User: My target is an archaeal PIN domain-containing protein, and my starting design is an 82-residue minibinder.

Target: MDKAIIVDTDIASAFAKIERLNLLLCLFSNHSIYITPRIFEELSVSLDYGYTFPLDVFESFDIVYPSEGENKLYKEMLVGNKSLGKGELEAISICKNRGYMFSSMDFVALQFAVSMNIDVLDLQSILRALWRSGIKSKDEVKMIIREIEDKDNTSIGDSHSIVE

Starting design: MAKKFTSEQLQRLRFEVKIFKRILKKFEKILKKIEKEEKDDKDDKKDKKKKDEEELILLLLIMLKLFFSIAHYLFEVVKSNQ

The two are predicted to dock like this:
């Protein structure tokens, strides 16, 4: 049985903006992929500014709702943590309780999740898995990296090592 | 005996309503855009209109998904209170 995966706002938007959410569905076809209520809300704000990429996310991924205990953990972490957002802490609270994997581009969020013994998936690992699994060639992954950097106005650190 | 929603149940319902309203607002904007495209009667905008209609359908599907999520949740709440 494969663990469920909660994807953070940044992972979902990065793939949605380049119209390649299907790659996540293909790579993780044996997993359930979720977003949380607060991640849904974060994505939906972009609709007010004319962006449409969140709609593809909402179609592709179901919402997982925190239990009473998970919401309590979330509130406790929110008081004690000033560096992480509500979506990240909500996702981490669910992942901690259910043994779900957490996927994010935020290094601070990933470090916090690891410190709580949560299995994590960063962007580099996803991109590497795409060519290692045979879903995409190395050259295609290089192109995907450039698309994410362009559309997300970001730089993917150590990007040369992803295709090595 | 009268049954109250817990604060967490109310929080979820408020969240679902908030998000539904946001999606509905976008739906209305696209619908008005399509109506304007029909009045302009320009053939060179056919691809733009098709894309807008696809977006409208996607918004409707998302609204239906949210509605059924709320309905399922309310049914579970009613069942657990029995």
């Amino acid at each position: 049985m494969d663990k469920a995966i909660i994807v953070d706002t940044d992972i979902a938007s990065a793939f949605a903006k380049i119209e390649r959410l299907n790659l996540l569905l293909c790579l993780f076809s044996n997993h359930s992929i979720y977003i949380t209520p607060r991640i849904f809300e974060e994505l939906s704000v972009s609709l007010d500014y004319g962006y449409t990429f969140p709609l593809d996310v909402f179609e592709s991924f179901d919402i997982v709702y925190p239990s009473e205990g998970e919401n309590k953990l979330y509130k406790e972490m929110l008081v004690g943590n000033k560096s992480l957002g509500k979506g990240e802490l909500e996702a981490i609270s669910i992942c901690k309780n259910r043994g779900y994997m957490f996927s994010s581009m935020d290094f601070v969020a990933l470090q916090f999740a690891v410190s709580m013994n949560i299995d994590v998936l960063d962007l580099q690992s996803i991109l590497r898995a795409l060519w290692r699994s045979g879903i995409k060639s190395k050259d295609e992954v290089k192109m995907i990296i450039r698309e994410i950097e362009d559309k997300d106005n970001t730089s993917i650190g150590d990007s040369h090592s992803i295709v090595e | 005996m009268a049954k109250k929603f817990t604060s967490e149940q109310l929080q979820r319902l408020r969240f679902e309503v908030k998000i539904f309203k946001r999606i509905l607002k976008k739906f209305e904007k696209i619908l008005k855009k399509i109506e304007k495209e029909e009045k302009d009667d320009k053939d060179d905008k056919k691809d733009k209109k098709k894309k807008d209609e696809e977006e409208l359908i996607l918004l409707l599907l998302i609204m239906l998904k949210l509605f059924f999520s709320i309905a399922h949740y309310l049914f579970e709440v009613v069942k657990s209170n029995q």

How does the binder sit?

Reply: All structures and outcomes here are computed predictions, and real binding may differ. The binder uses two helices. Along the first, Arg12 and Glu16 meet target Tyr65, Phe15 rests on target Pro37, Ile19 and Ile23 touch target Phe40 and Phe58 respectively, and Arg22 forms a salt bridge with target Asp48. Along the second, Leu58, Leu59 and Ile62 gather around target Leu55, while Lys65 pairs with target Asp62. Each round mutates the best design so far, called the template.

User: Is K26V something I'd regret ordering, binding-wise?

Reply: No, it improves predicted binding. Lys26, on the binder's first helix, only grazes target Leu47 and Gly50, whereas valine settles against Leu47. A compact hydrophobic side chain probably suits that leucine better than a flexible, charged one. K26V enters the template.

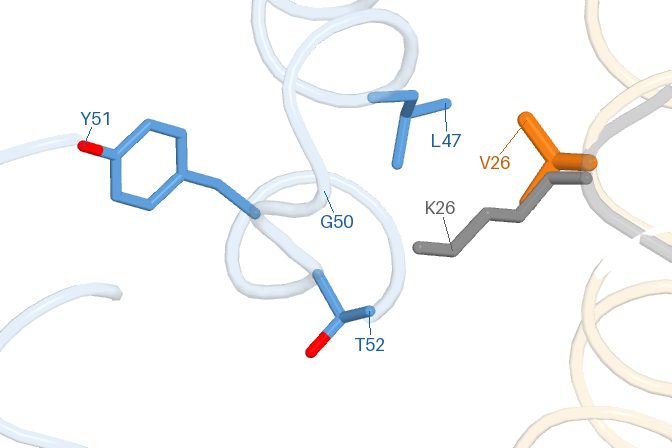
K26V near target Leu47, Gly50, Tyr51 and Thr52, with the old side chain gray, the new one orange and target residues blue. The close-ups each come from a single predicted structure, whose polar contacts are dashed; the discussion ignores those that don't recur across predictions.

User: Evaluate E16Q: better binder, worse binder, or equivalent?

Reply: Better, by prediction. Binder Glu16 hydrogen-bonds to target Tyr65, while glutamine lies against that residue instead. Shedding a negative charge may help on this acidic face of the target. E16Q is carried forward.

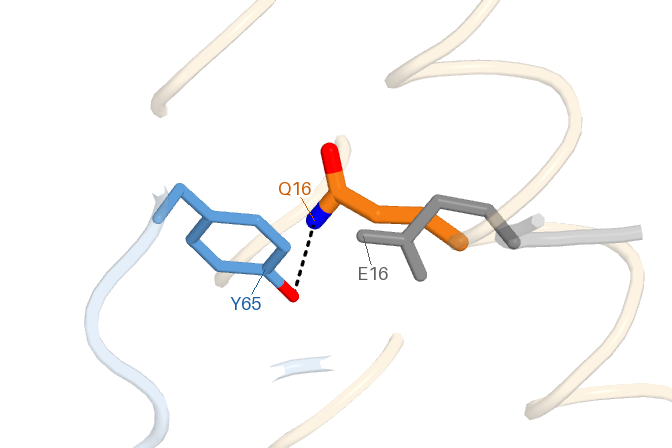
E16Q beside target Tyr65.

User: Report the expected outcome of E8K, Q16L, E55Y and K65D together, relative to the template.

Reply: Likely impaired, and severely. In the template, binder Glu8 touches target Glu68, Gln16 touches target Tyr65, Glu55 hydrogen-bonds to target Thr52, and Lys65 pairs with target Asp62. The variant has no reliable placement, so its contacts are unknown. An aspartate facing Asp62 could be repelled, but no single mutation can be blamed. The template stays.

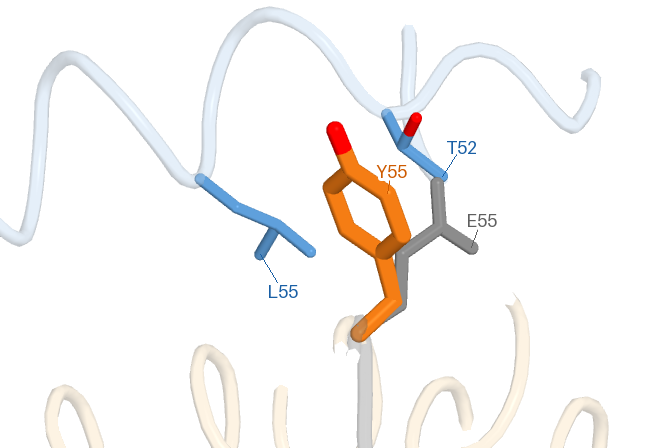
E55Y near target Thr52 and Leu55, with the variant overlaid on the earlier design's pose.

User: Does the L61R variant show enhanced affinity over the template?

Reply: Yes, predicted affinity is enhanced. Leu61, on the binder's second helix, has no lasting contact with the target. Arginine reaches target Glu59 and forms a salt bridge, which plausibly explains the gain. The template takes L61R.

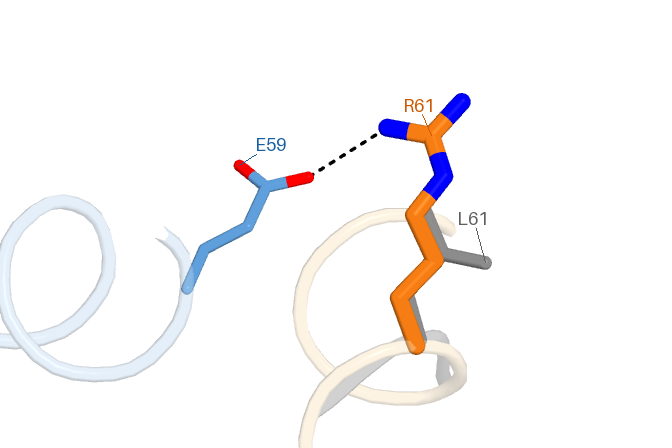
L61R beside target Glu59.

User: What happens to affinity when I23M is introduced?

Reply: Predicted affinity holds about steady. Binder Ile23 sits against target Phe40 and Phe58. Methionine keeps both and also reaches target Leu47, but the wider hydrophobic contact brings no clear benefit. Ile23 stays.

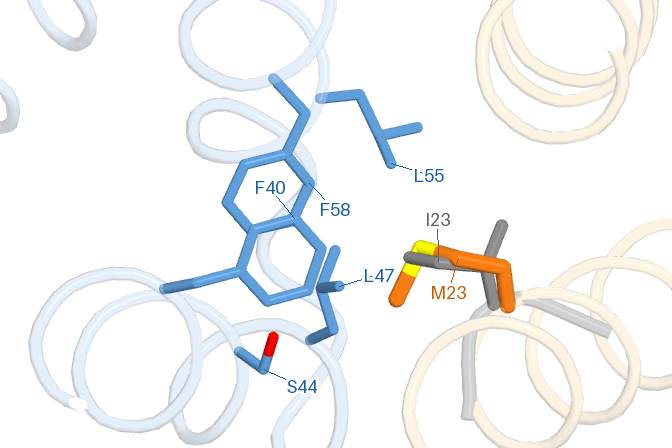
I23M among target Phe40, Ser44, Leu47, Leu55 and Phe58.

User: Would ordering L58P give me a better binder than I have now?

Reply: No, it is expected to be worse. Binder Leu58 lies against target Leu55 and Glu59, while proline merely brushes Glu59. Binder Glu55 also loses hold of target Thr52. Proline offers less surface and cannot donate a backbone hydrogen bond, so it may disturb the second helix too. Leu58 is retained.

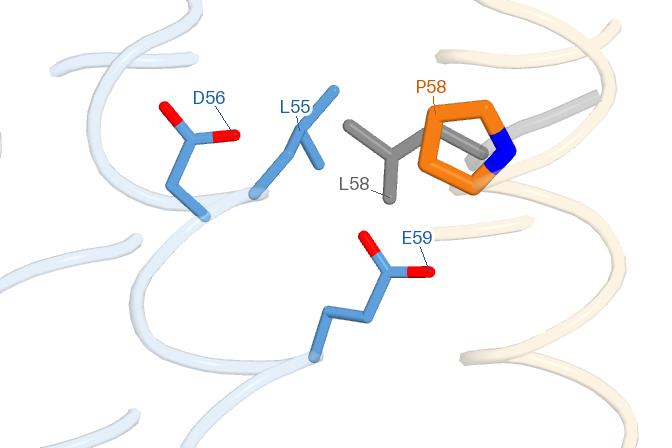
L58P near target Leu55, Asp56 and Glu59.

User: Would I regret ordering I23L with K65V?

Reply: Not really; predicted binding is about unchanged. Binder Leu23 gives up isoleucine's contacts with target Phe40 and Phe58, only skimming target Leu47. Binder Val65 loses lysine's salt bridge to target Asp62 and its hydrogen bonds to the target backbone. New contacts may compensate, including binder Phe15 with target Phe40 and binder Gln11 with target Asn71. Neither mutation is kept.

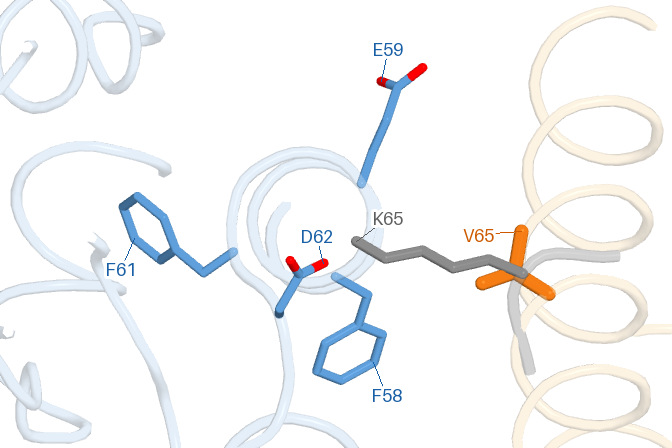
K65V near target Phe58, Glu59, Phe61 and Asp62.

User: Evaluate I19P with I62R: better, worse, or equivalent?

Reply: Much worse in the prediction. Binder Pro19 still touches target Phe40, as isoleucine does, and adds target Glu41. Binder Arg62 stays against target Phe58 and hydrogen-bonds to its backbone, but loses isoleucine's contacts with target Leu55 and Glu59. Binder Arg12 also leaves target Tyr65. A proline within a helix and a charge in a hydrophobic patch are both plausible causes, and this round cannot separate them. Both are dropped.

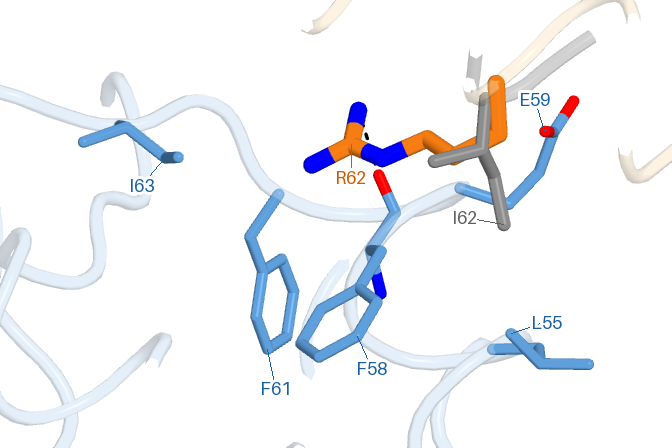
I62R among target Leu55, Phe58, Glu59, Phe61 and Ile63.

User: What is the expected outcome of R12G relative to the template?

Reply: Binding is likely to be greatly impaired. Arg12, on the binder's first helix, rests against target Tyr65, and glycine has no side chain to replace it. Losing that contact probably matters, and glycine may also loosen the helix. Arg12 remains.

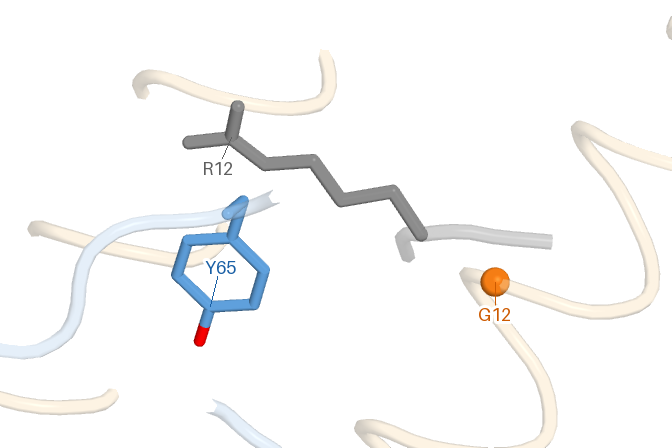
R12G beside target Tyr65.

User: Does E8D enhance affinity over the template?

Reply: No, modelled affinity is comparable. Binder Glu8 touches target Glu68 and hydrogen-bonds to target Asn71. The shorter aspartate loses that bond and still meets Glu68, with like charges close together. The bond to Asn71 therefore seems dispensable. The template is unchanged.

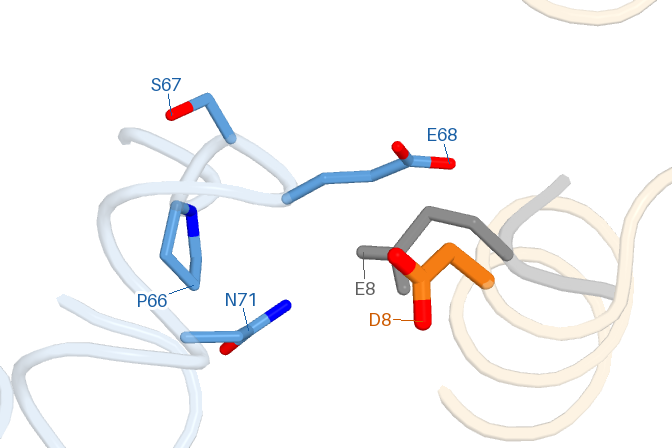
E8D near target Pro66, Ser67, Glu68 and Asn71.

User: What happens to affinity with Q16R, I23W, L58I and L59K together?

Reply: Predicted affinity falls sharply. In the template, binder Gln16 meets target Tyr65, Ile23 meets target Phe40 and Phe58, and both binder leucines meet target Leu55. The variant finds no dependable binding position. Tryptophan might crowd the hydrophobic patch and lysine might bury a charge there, but the cause is unresolved. None is carried forward.

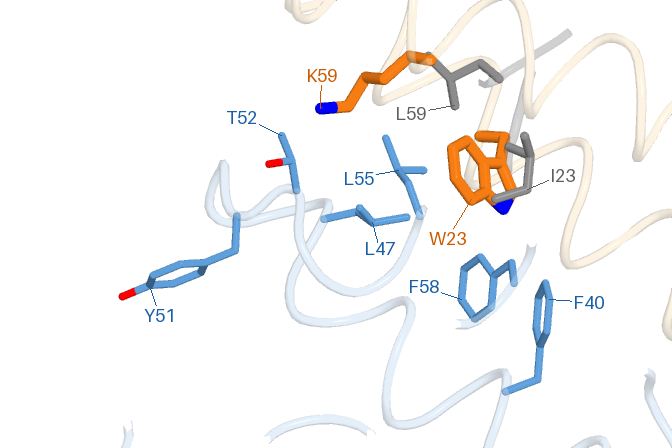
I23W and L59K near target Phe40, Leu47, Tyr51, Thr52, Leu55 and Phe58.

User: Would ordering R22A give me a better binder?

Reply: No, a far worse one is predicted. Arg22, on the binder's first helix, lies along target Ser44 and forms a salt bridge with target Asp48. Alanine keeps neither contact, suggesting that this site needs reach and positive charge. The template keeps Arg22.

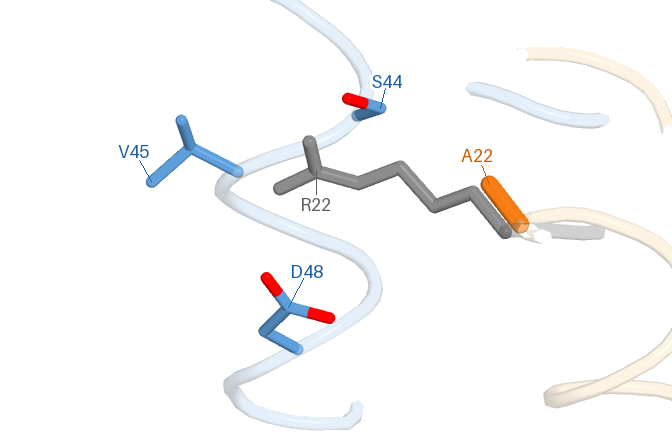
R22A near target Ser44, Val45 and Asp48.

User: Is L59W an order I'd regret?

Reply: Probably; predicted binding gets much worse. At binder position 59, leucine and tryptophan both touch target Leu55, though binder Glu55 loses its hydrogen bond to target Thr52. These contacts hardly explain so large a drop. The bulky ring may simply fit poorly. Leu59 stays.

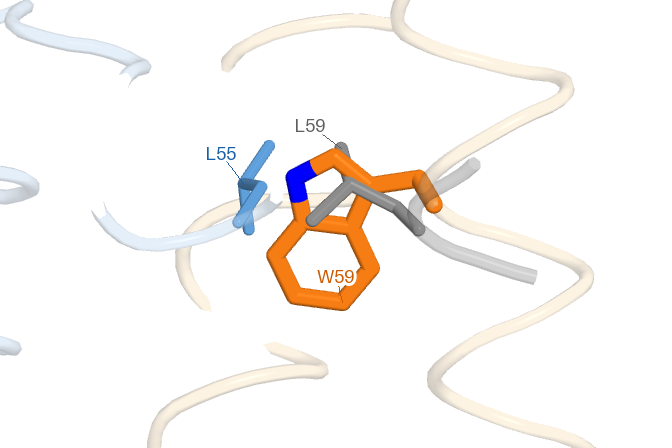
L59W beside target Leu55.

User: Evaluate F15L with R61L: better, worse, or equivalent?

Reply: Better, as modelled. Binder Leu15 keeps phenylalanine's contacts with target Pro37 and Tyr65 but lets go of target Glu41, while binder Ile19 gains target Pro37 and Ile63. Binder Leu61 gives up the salt bridge to target Glu59. Since arginine beats leucine there in the earlier round, F15L is the likelier source of the gain, perhaps by letting the helix sit closer, though it is not tested alone. Both enter the template.

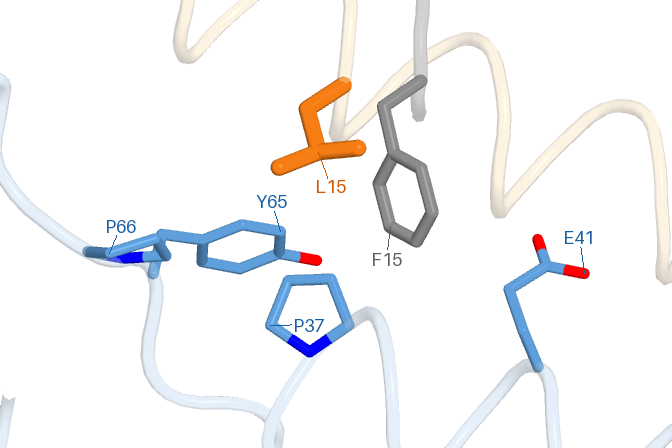
F15L among target Pro37, Glu41, Tyr65 and Pro66.

User: Report the expected outcome of E8H, E53I, E55T and L61R together.

Reply: Likely improved relative to the template. Binder His8 keeps glutamate's contacts with target Ser67 and Glu68, losing a hydrogen bond to the Glu68 backbone but also the like-charge pairing. Binder position 53 has no persistent target contact either way. Binder Thr55 only brushes target Leu55, where glutamate touches target Thr52. Binder Arg61 restores the salt bridge to target Glu59. Removing acids and regaining that bridge should suit an acidic surface, but the credit cannot be divided. All are carried forward.

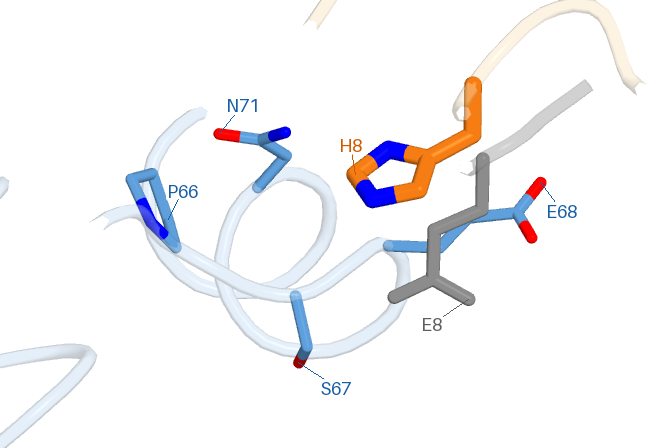
E8H near target Pro66, Ser67, Glu68 and Asn71.

User: Does R12Y show enhanced affinity over the template?

Reply: No, predicted affinity is greatly diminished. Binder Arg12 rests on target Tyr65. Tyrosine keeps that contact, adds target Pro37 and Pro66, and hydrogen-bonds to target Asn71, but the binder shifts. Its His8 leaves target Ser67 and Glu68, and its Leu15 leaves target Tyr65. More contacts at one position apparently come at the neighbours' expense. Arg12 is retained.

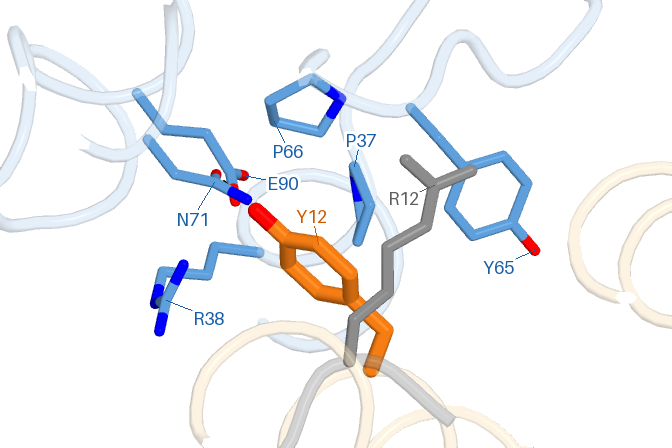
R12Y near target Pro37, Arg38, Tyr65, Pro66, Asn71 and Glu90, with the old binder overlaid on the new pose.

User: Which design is best overall?

Reply: The one carrying E8H, F15L, E16Q, K26V, E53I, E55T and L61R. It is predicted to bind far better than the start, with a confidently modelled interface.

Final design: MAKKFTSHQLQRLRLQVKIFKRILKVFEKILKKIEKEEKDDKDDKKDKKKKDIETLILLLRIMLKLFFSIAHYLFEVVKSNQ

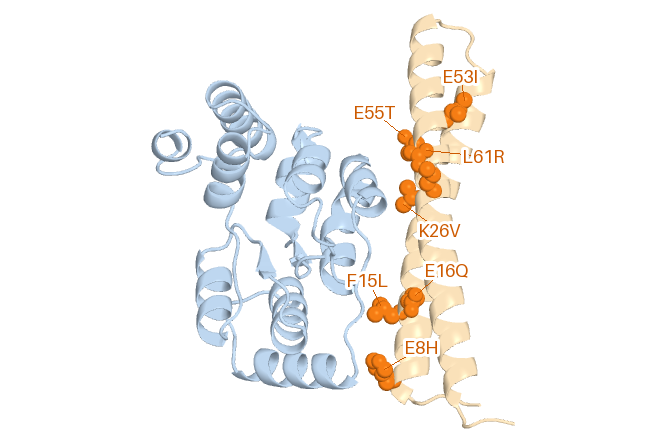
The final complex, with the target pale blue, the binder pale orange and side chains that differ from the start as orange spheres.

User: What does this target want from a binder?

Reply: The predictions favor moderately sized hydrophobic side chains over the target's Pro37, Phe40, Leu47, Leu55 and Phe58. The binder supplies Leu15, Ile19, Ile23 and Val26 from one helix, and Leu58, Leu59 and Ile62 from the other. Position 23 also tolerates methionine.

Around that patch, they favor binder Arg22 facing target Asp48 and binder Arg61 facing target Glu59, although a design can improve without the latter. Against target Tyr65, they favor arginine at binder position 12, where glycine and tyrosine both fare badly, and neutral glutamine over glutamate at 16. Binder position 8 accepts several side chains, and Lys65's bridge to target Asp62 appears dispensable, at least alongside I23L.

The predictions argue against trimming binder Arg12 or Arg22, putting tryptophan at 59, or placing proline in the contacting helices. Charges inside the hydrophobic patch also look risky, though that evidence comes only from combined mutations.